The starting design was a 92-residue minibinder that laid its second and third helices against isoform 2 of mammalian interleukin-36 beta. Everything said here about structures and binding comes from computational prediction, not measurement.

Target sequence: MNPQREAAPKSYAIRDSRQMVWVLSGNSLIAAPLSRSIKPVTLHLIACRDTEFSDKEKGNMVYLGIKGKDLCLFCAEIQGKPTLQLKEKNIMDLYVEKKAQKPFLFFHNKEGSTSVFQSVSYPGWFIATSTTSGQPIFLTKERGITNNTNFYLDSVE

Starting binder: GLSPELRESARSLLAIAREAAQSPEEFLQNYDPIMSGIFVLALKVEDFEFHDRLVELRRRAQEAADRLRAGGSADPYYRFQREFIEALERAL

Predicted complex (target, then binder):
């Protein structure tokens, strides 16, 4: 470990409990089974240093990005509904900002060996995958049987 | 052949299969690390046949775990373990 490299995002492979991986398709992320024709994203994760929106019971605040792209996960309303989007943004630019950029923030909490991501802008709304392959990854307030909100993150350095 | 890094990863998985997941109960206790190990290896392996084998092994592991959790037969688990060990040994 080089002590002069203090801040870099952690890199993870990500999958849900049905073994779906995240895939960049156009301007959105979709969930699909792993196969040779699929190029799963590597997720970048870095902690937010500003504590303005902290909530210890909901987990640590993080920014989420796509390795190799200047794209970050972002939450905003479309027609009154909280919606997961991808915005052109360098994750390190978010990290170095003095003030937290709330629409880019997620609470990262652990549930057993899995990670759960809740929108800081829209409490109660979680990143989820559908049980149907090839569907966009989305935000939901209904955690459970039809929406998978629990993800395995595996370090891939 | 596998790169030295991937050989080490495969060797570690083989040790788990032989030493820490020798029964259906131990398999379930170690299910998450096993699935993660196979998944990460599959992402890095360049050999198409080994990659496809790893993807299939993950599917079979999930089936075996589902059957065990439902109180069903351990036969899918024993089949998975045999094939898992065999695949890793052939790659090493």
């Amino acid at each position: 470990m080089n002590p002069q490299r203090e801040a870099a995002p952690k890199s993870y492979a990500i999958r849900d409990s049905r073994q779906m991986v995240w895939v960049l398709s156009g301007n959105s992320l979709i969930a699909a089974p792993l196969s040779r024709s699929i190029k799963p994203v590597t997720l970048h994760l870095i902690a937010c240093r500003d504590t303005e929106f902290s909530d210890k019971e909901k987990g640590n605040m993080v920014y989420l990005g796509i390795k190799g792209k200047d794209l970050c996960l972002f939450c905003a309303e479309i027609q009154g509904k909280p919606t997961l989007q991808l915005k052109e943004k360098n994750i390190m630019d978010l990290y170095v900002e003095k003030k937290a950029q709330k629409p880019f923030l997620f609470f990262h909490n652990k549930e057993g060996s899995t990670s759960v991501f809740q929108s800081v802008s829209y409490p109660g709304w979680f990143i989820a995958t559908s049980t149907t392959s090839g569907q966009p990854i989305f935000l939901t307030k209904e955690r459970g049987i039809t929406n998978n909100t629990n993800f395995y993150l595996d370090s891939v350095e | 052949g596998l790169s030295p890094e991937l050989r080490e990863s495969a060797r570690s998985l083989l040790a788990i299969a032989r030493e820490a997941a020798q029964s259906p109960e131990e398999f379930l206790q170690n299910y998450d690390p096993i699935m993660s190990g196979i998944f990460v290896l599959a992402l890095k392996v360049e050999d198409f046949e080994f990659h496809d084998r790893l993807v299939e092994l993950r599917r079979r592991a999930q089936e075996a775990a589902d059957r065990l959790r439902a109180g069903g037969s351990a036969d899918p688990y024993y089949r998975f373990q045999r094939e898992f060990i065999e695949a890793l040994e052939r790659a090493l």

On helix 2, the binder's F39 rested on a patch formed by target A13, R15, V21 and L34. Nearby, binder D32 hydrogen-bonded to target S113 and Y152, and binder S36 to target R15 and D154. Helix 3 ran along the target's loops, with F48, H51 and D52 gathered around target R36, and R58 reaching target Q19.

The first design put F48Y in the binder and was likely on par with the start. Tyrosine leaned on target R36 just as phenylalanine had, and its added hydroxyl found no new partner. The start remained the working design.

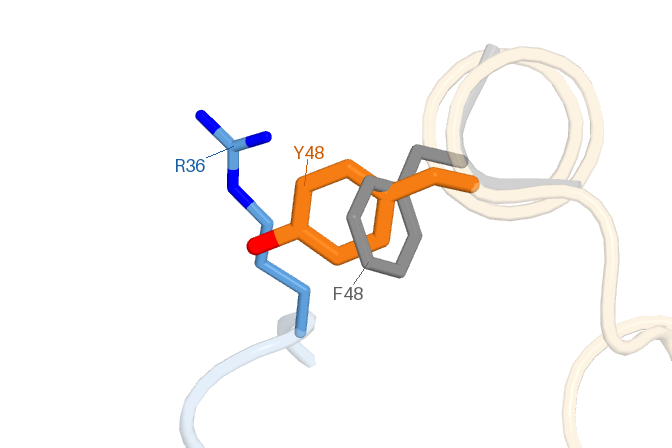
F48Y beside target R36, with the old side chain in gray, the new one in orange and target residues in blue. Only one of the repeated predictions is pictured each time, with dashes for its possible hydrogen bonds; only those that persist from model to model count as bonds in the text.

With H51Q, predicted affinity declined. The histidine on helix 3 had lain against target R36, and with glutamine the binder could not be placed reliably. A flat ring may suit that arginine better than a flexible amide does. The mutation was dropped.

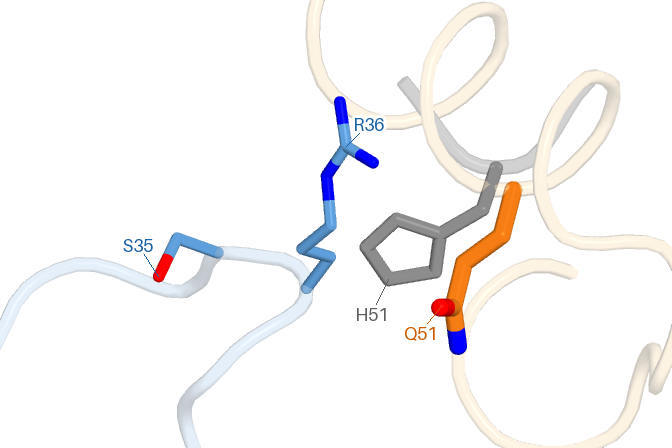
H51Q with target S35 and R36.

Following R59Y, the binder was expected to hold the target much more tightly. The arginine, on helix 3, had made no lasting contact, whereas tyrosine settled against target Q19. Elsewhere, binder F39 reached target I14, L43 reached L34, and R58 gained a hydrogen bond to the backbone of Q19. A broad ring in place of a mobile, charged chain plausibly seated the whole interface better. This became the working design.

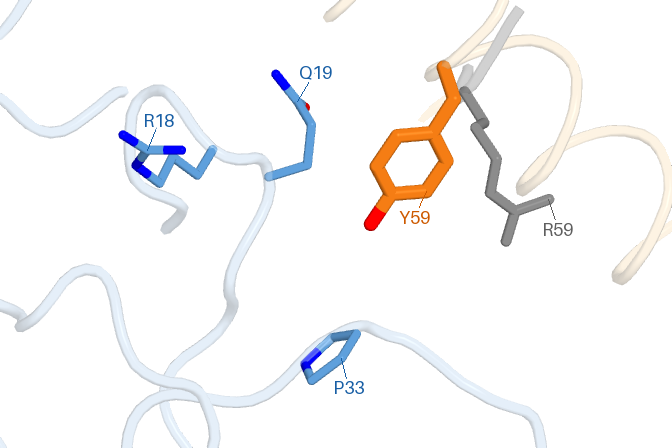
R59Y with target R18, Q19 and P33.

F39Y seemed to hurt predicted binding badly. Phenylalanine had been nestled among target A13, I14, R15, V21 and L34, and the tyrosine version had no dependable bound position. That largely greasy patch probably offered a hydroxyl neither room nor a partner, so F39 stayed.

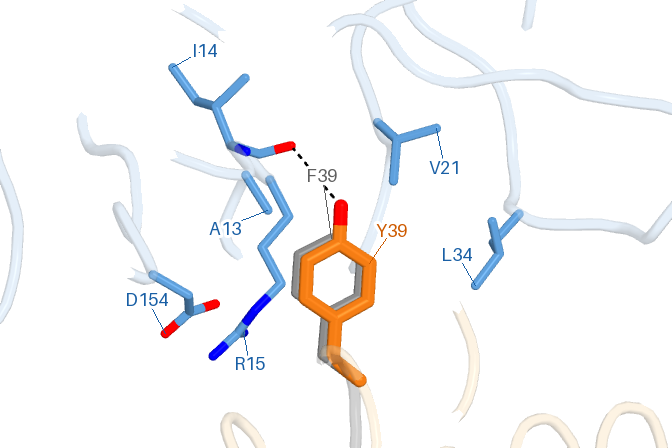
F39Y with target A13, I14, R15, V21, L34 and D154.

H51K was probably far looser than the working design. Histidine now touched target S35 as well as R36, and lysine left the binding geometry uncertain. Like glutamine it lacked a ring, and its positive charge beside R36 may have made matters worse. H51 was kept.

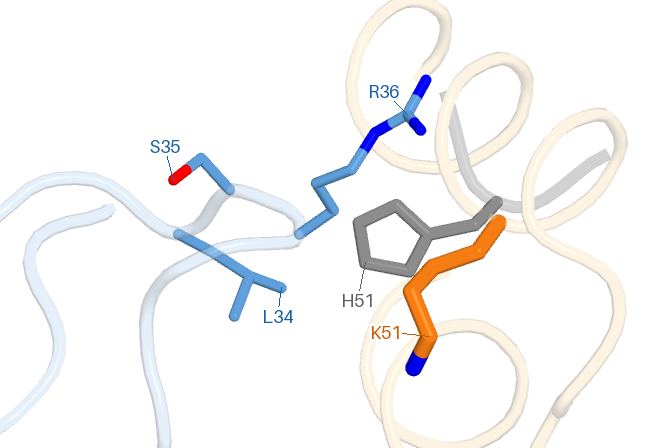
H51K with target L34, S35 and R36.

Putting D52Y in the binder likely made it poorer. The aspartate on helix 3 had formed a salt bridge with target R36, while tyrosine kept no consistent contact. Losing the charge pair seems the simplest explanation, and the mutation was set aside.

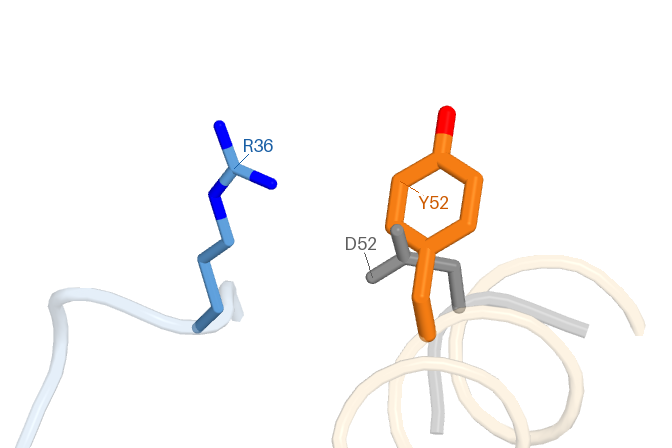
D52Y with target R36.

A42L brought no real departure in predicted affinity. Alanine, on helix 2, had only grazed target L34, and leucine made fuller contact. However, binder V55 lost touch with L34, D52 no longer lay snugly against R36, and Q62 moved its hydrogen bond from the backbone of target S17 to Q19. Gains and losses may have cancelled, and A42 stayed.

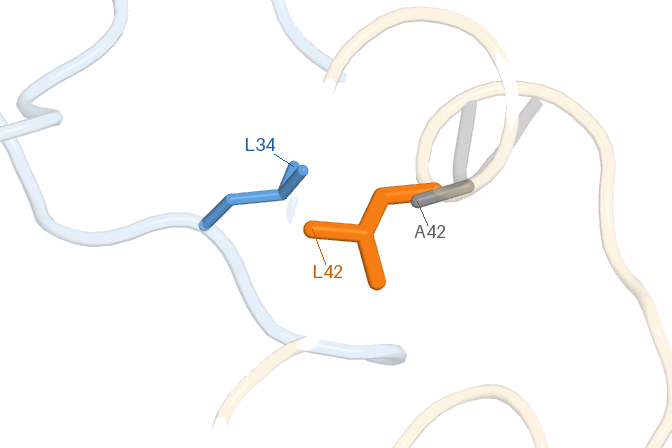
A42L with target L34.

After V40F, the binder was expected to grip much less tightly. Valine on helix 2 had sat against target D154, and with phenylalanine no convincing complex emerged. The ring was probably too bulky for so close an approach to the target's strand. V40 was retained.

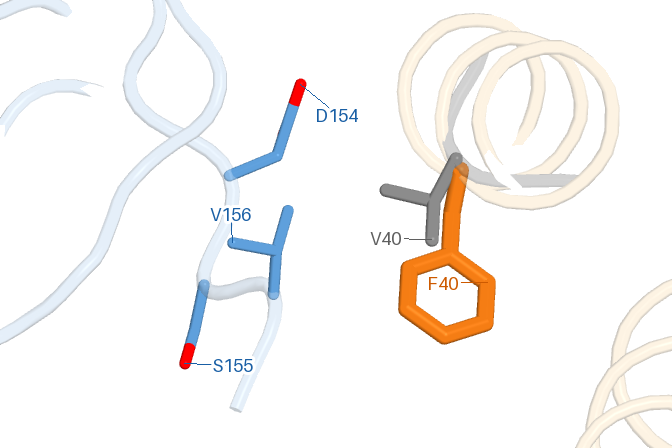
V40F with target D154, S155 and V156.

Y59H appeared to weaken binding in the predictions. Histidine did not maintain tyrosine's contact with target Q19, and binder F39 lost touch with target I14. The smaller, more polar ring seemingly could not provide the same support, so Y59 remained.

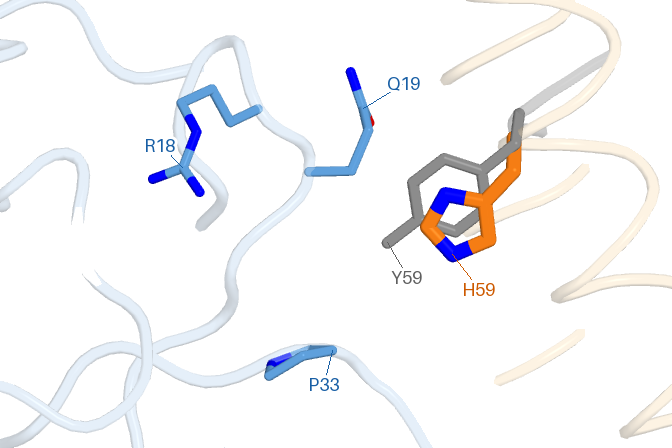
Y59H with target R18, Q19 and P33.

S36E was flagged as probably much looser than the working design. The serine on helix 2 had hydrogen-bonded to target D154, and with glutamate the model found no trustworthy placement. A longer, negative side chain would be expected to crowd and repel that aspartate. The mutation was discarded.

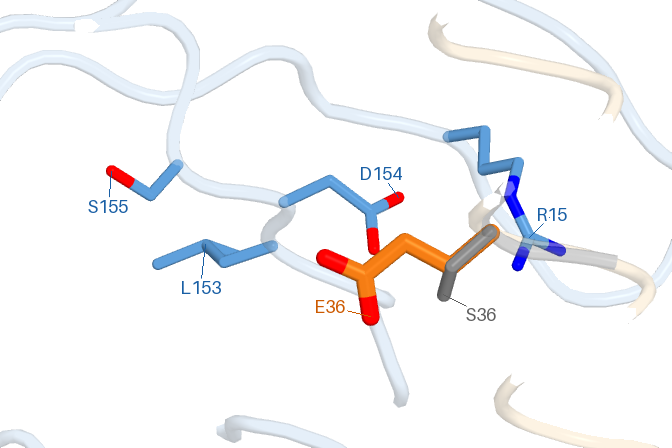
S36E, laid onto the earlier design's pose, with target R15, L153, D154 and S155.

R58S likely made a better binder. Arginine had pressed against target Q19 and hydrogen-bonded to its side chain and backbone, but it had also held a positive charge close to target R15. Serine only brushed Q19, while binder Q62 switched its hydrogen bond from the S17 backbone to Q19. Relief from the repulsion apparently outweighed the lost contacts. The working design now carried R59Y and R58S.

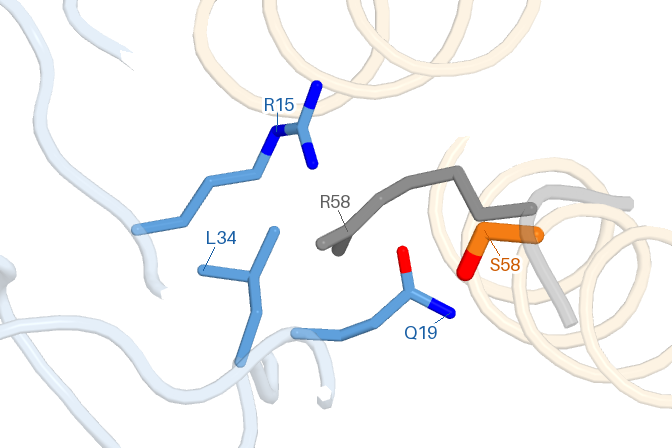
R58S with target R15, Q19 and L34.

For F39M, computed affinity fell steeply. Methionine still met target R15 and L34 but missed A13 and V21, and binder Q62 lost its hydrogen bond to Q19. Taken with the tyrosine result, this suggested that the patch needed both the shape of a ring and a wholly nonpolar edge. F39 stayed again.

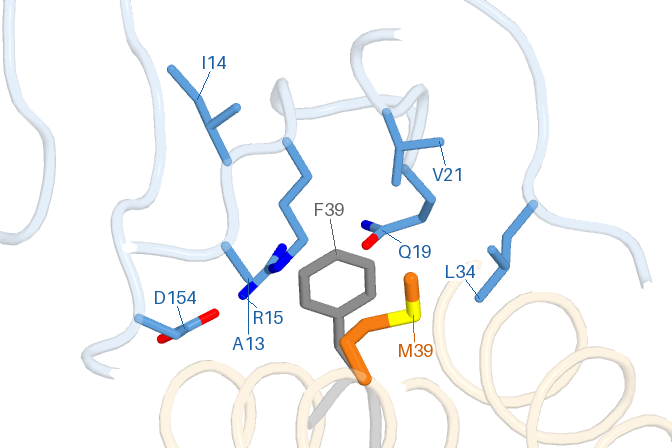
F39M with target A13, I14, R15, Q19, V21, L34 and D154.

With A42P, the binder was predicted to bind far less tightly. Alanine's light touch on target L34 gave way to a complex with no well-defined arrangement. Since leucine had been tolerated here, the likely cause was the backbone: proline lacks the amide hydrogen a helix needs and may have bent helix 2. It was not adopted.

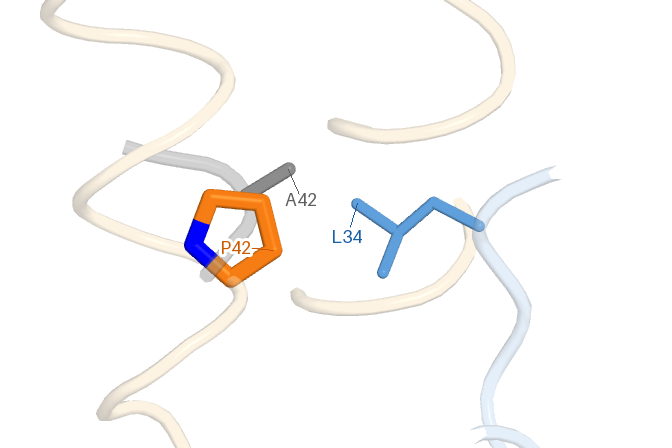
A42P with target L34.

S36N looked very damaging to modelled binding. Asparagine only skimmed target R15 and D154, without serine's hydrogen bond to D154. A neutral replacement had now fared badly too, which pointed to size and hydrogen-bond geometry rather than charge alone. S36 was kept.

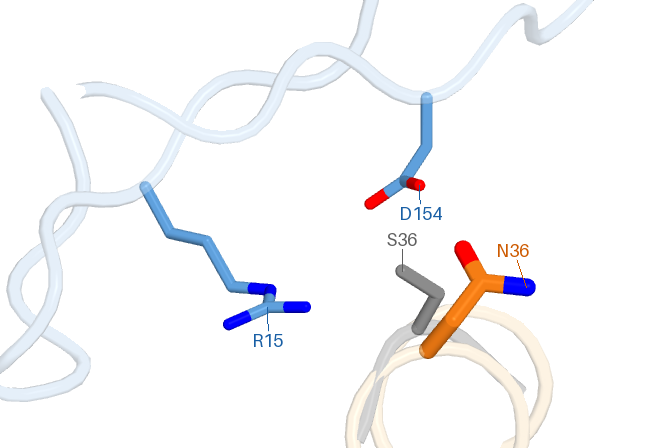
S36N with target R15 and D154.

F48L was probably tighter than the working design. Leucine lay against target R36 as both aromatic residues had, and binder S58 gained a hydrogen bond to target Q19. Leucine may fit this spot more comfortably, though the contacts did not clearly explain the gain. The mutation was carried forward.

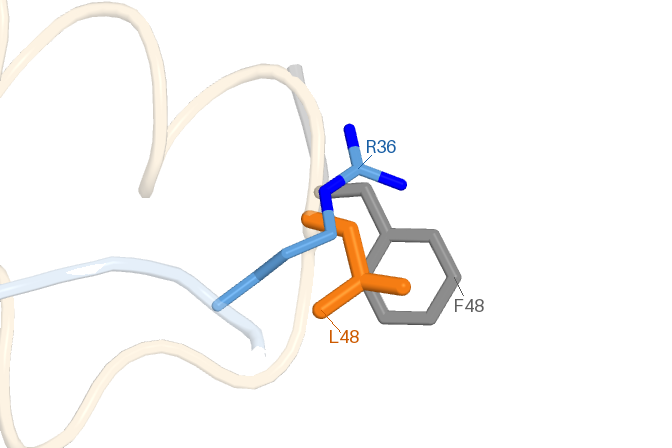
F48L with target R36.

The best design overall combined F48L, R58S and R59Y. It was predicted to bind far better than the start, with a confidently modelled interface in which binder Q62 also touched target R18 and binder D66 formed a salt bridge with it.

Final binder: GLSPELRESARSLLAIAREAAQSPEEFLQNYDPIMSGIFVLALKVEDLEFHDRLVELSYRAQEAADRLRAGGSADPYYRFQREFIEALERAL

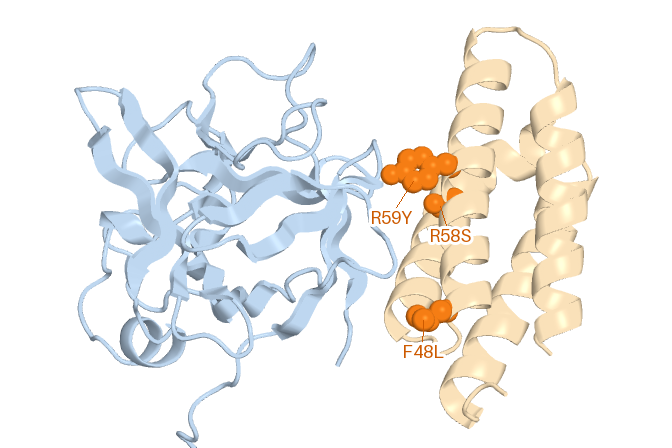
The whole final complex, with the target in pale blue, the binder in pale orange and the side chains that differ from the start as orange spheres.

For this target, the predictions favor a closely fitted helix 2: phenylalanine at binder position 39 on the patch around target V21 and L34, a small serine at 36 to hydrogen-bond with target D154, and a compact valine at 40. Binder D32, M35, L43 and V55 also contribute contacts, but were never varied.

On helix 3, they favor surrounding target R36 with leucine at 48, histidine at 51 and a negatively charged aspartate at 52. Near target Q19, they favor a broad tyrosine ring at 59 and a small, neutral serine at 58. They argue against positive charges next to target R15 or R36, larger side chains beside D154, a hydroxyl or a flexible chain at 39, and proline within helix 2.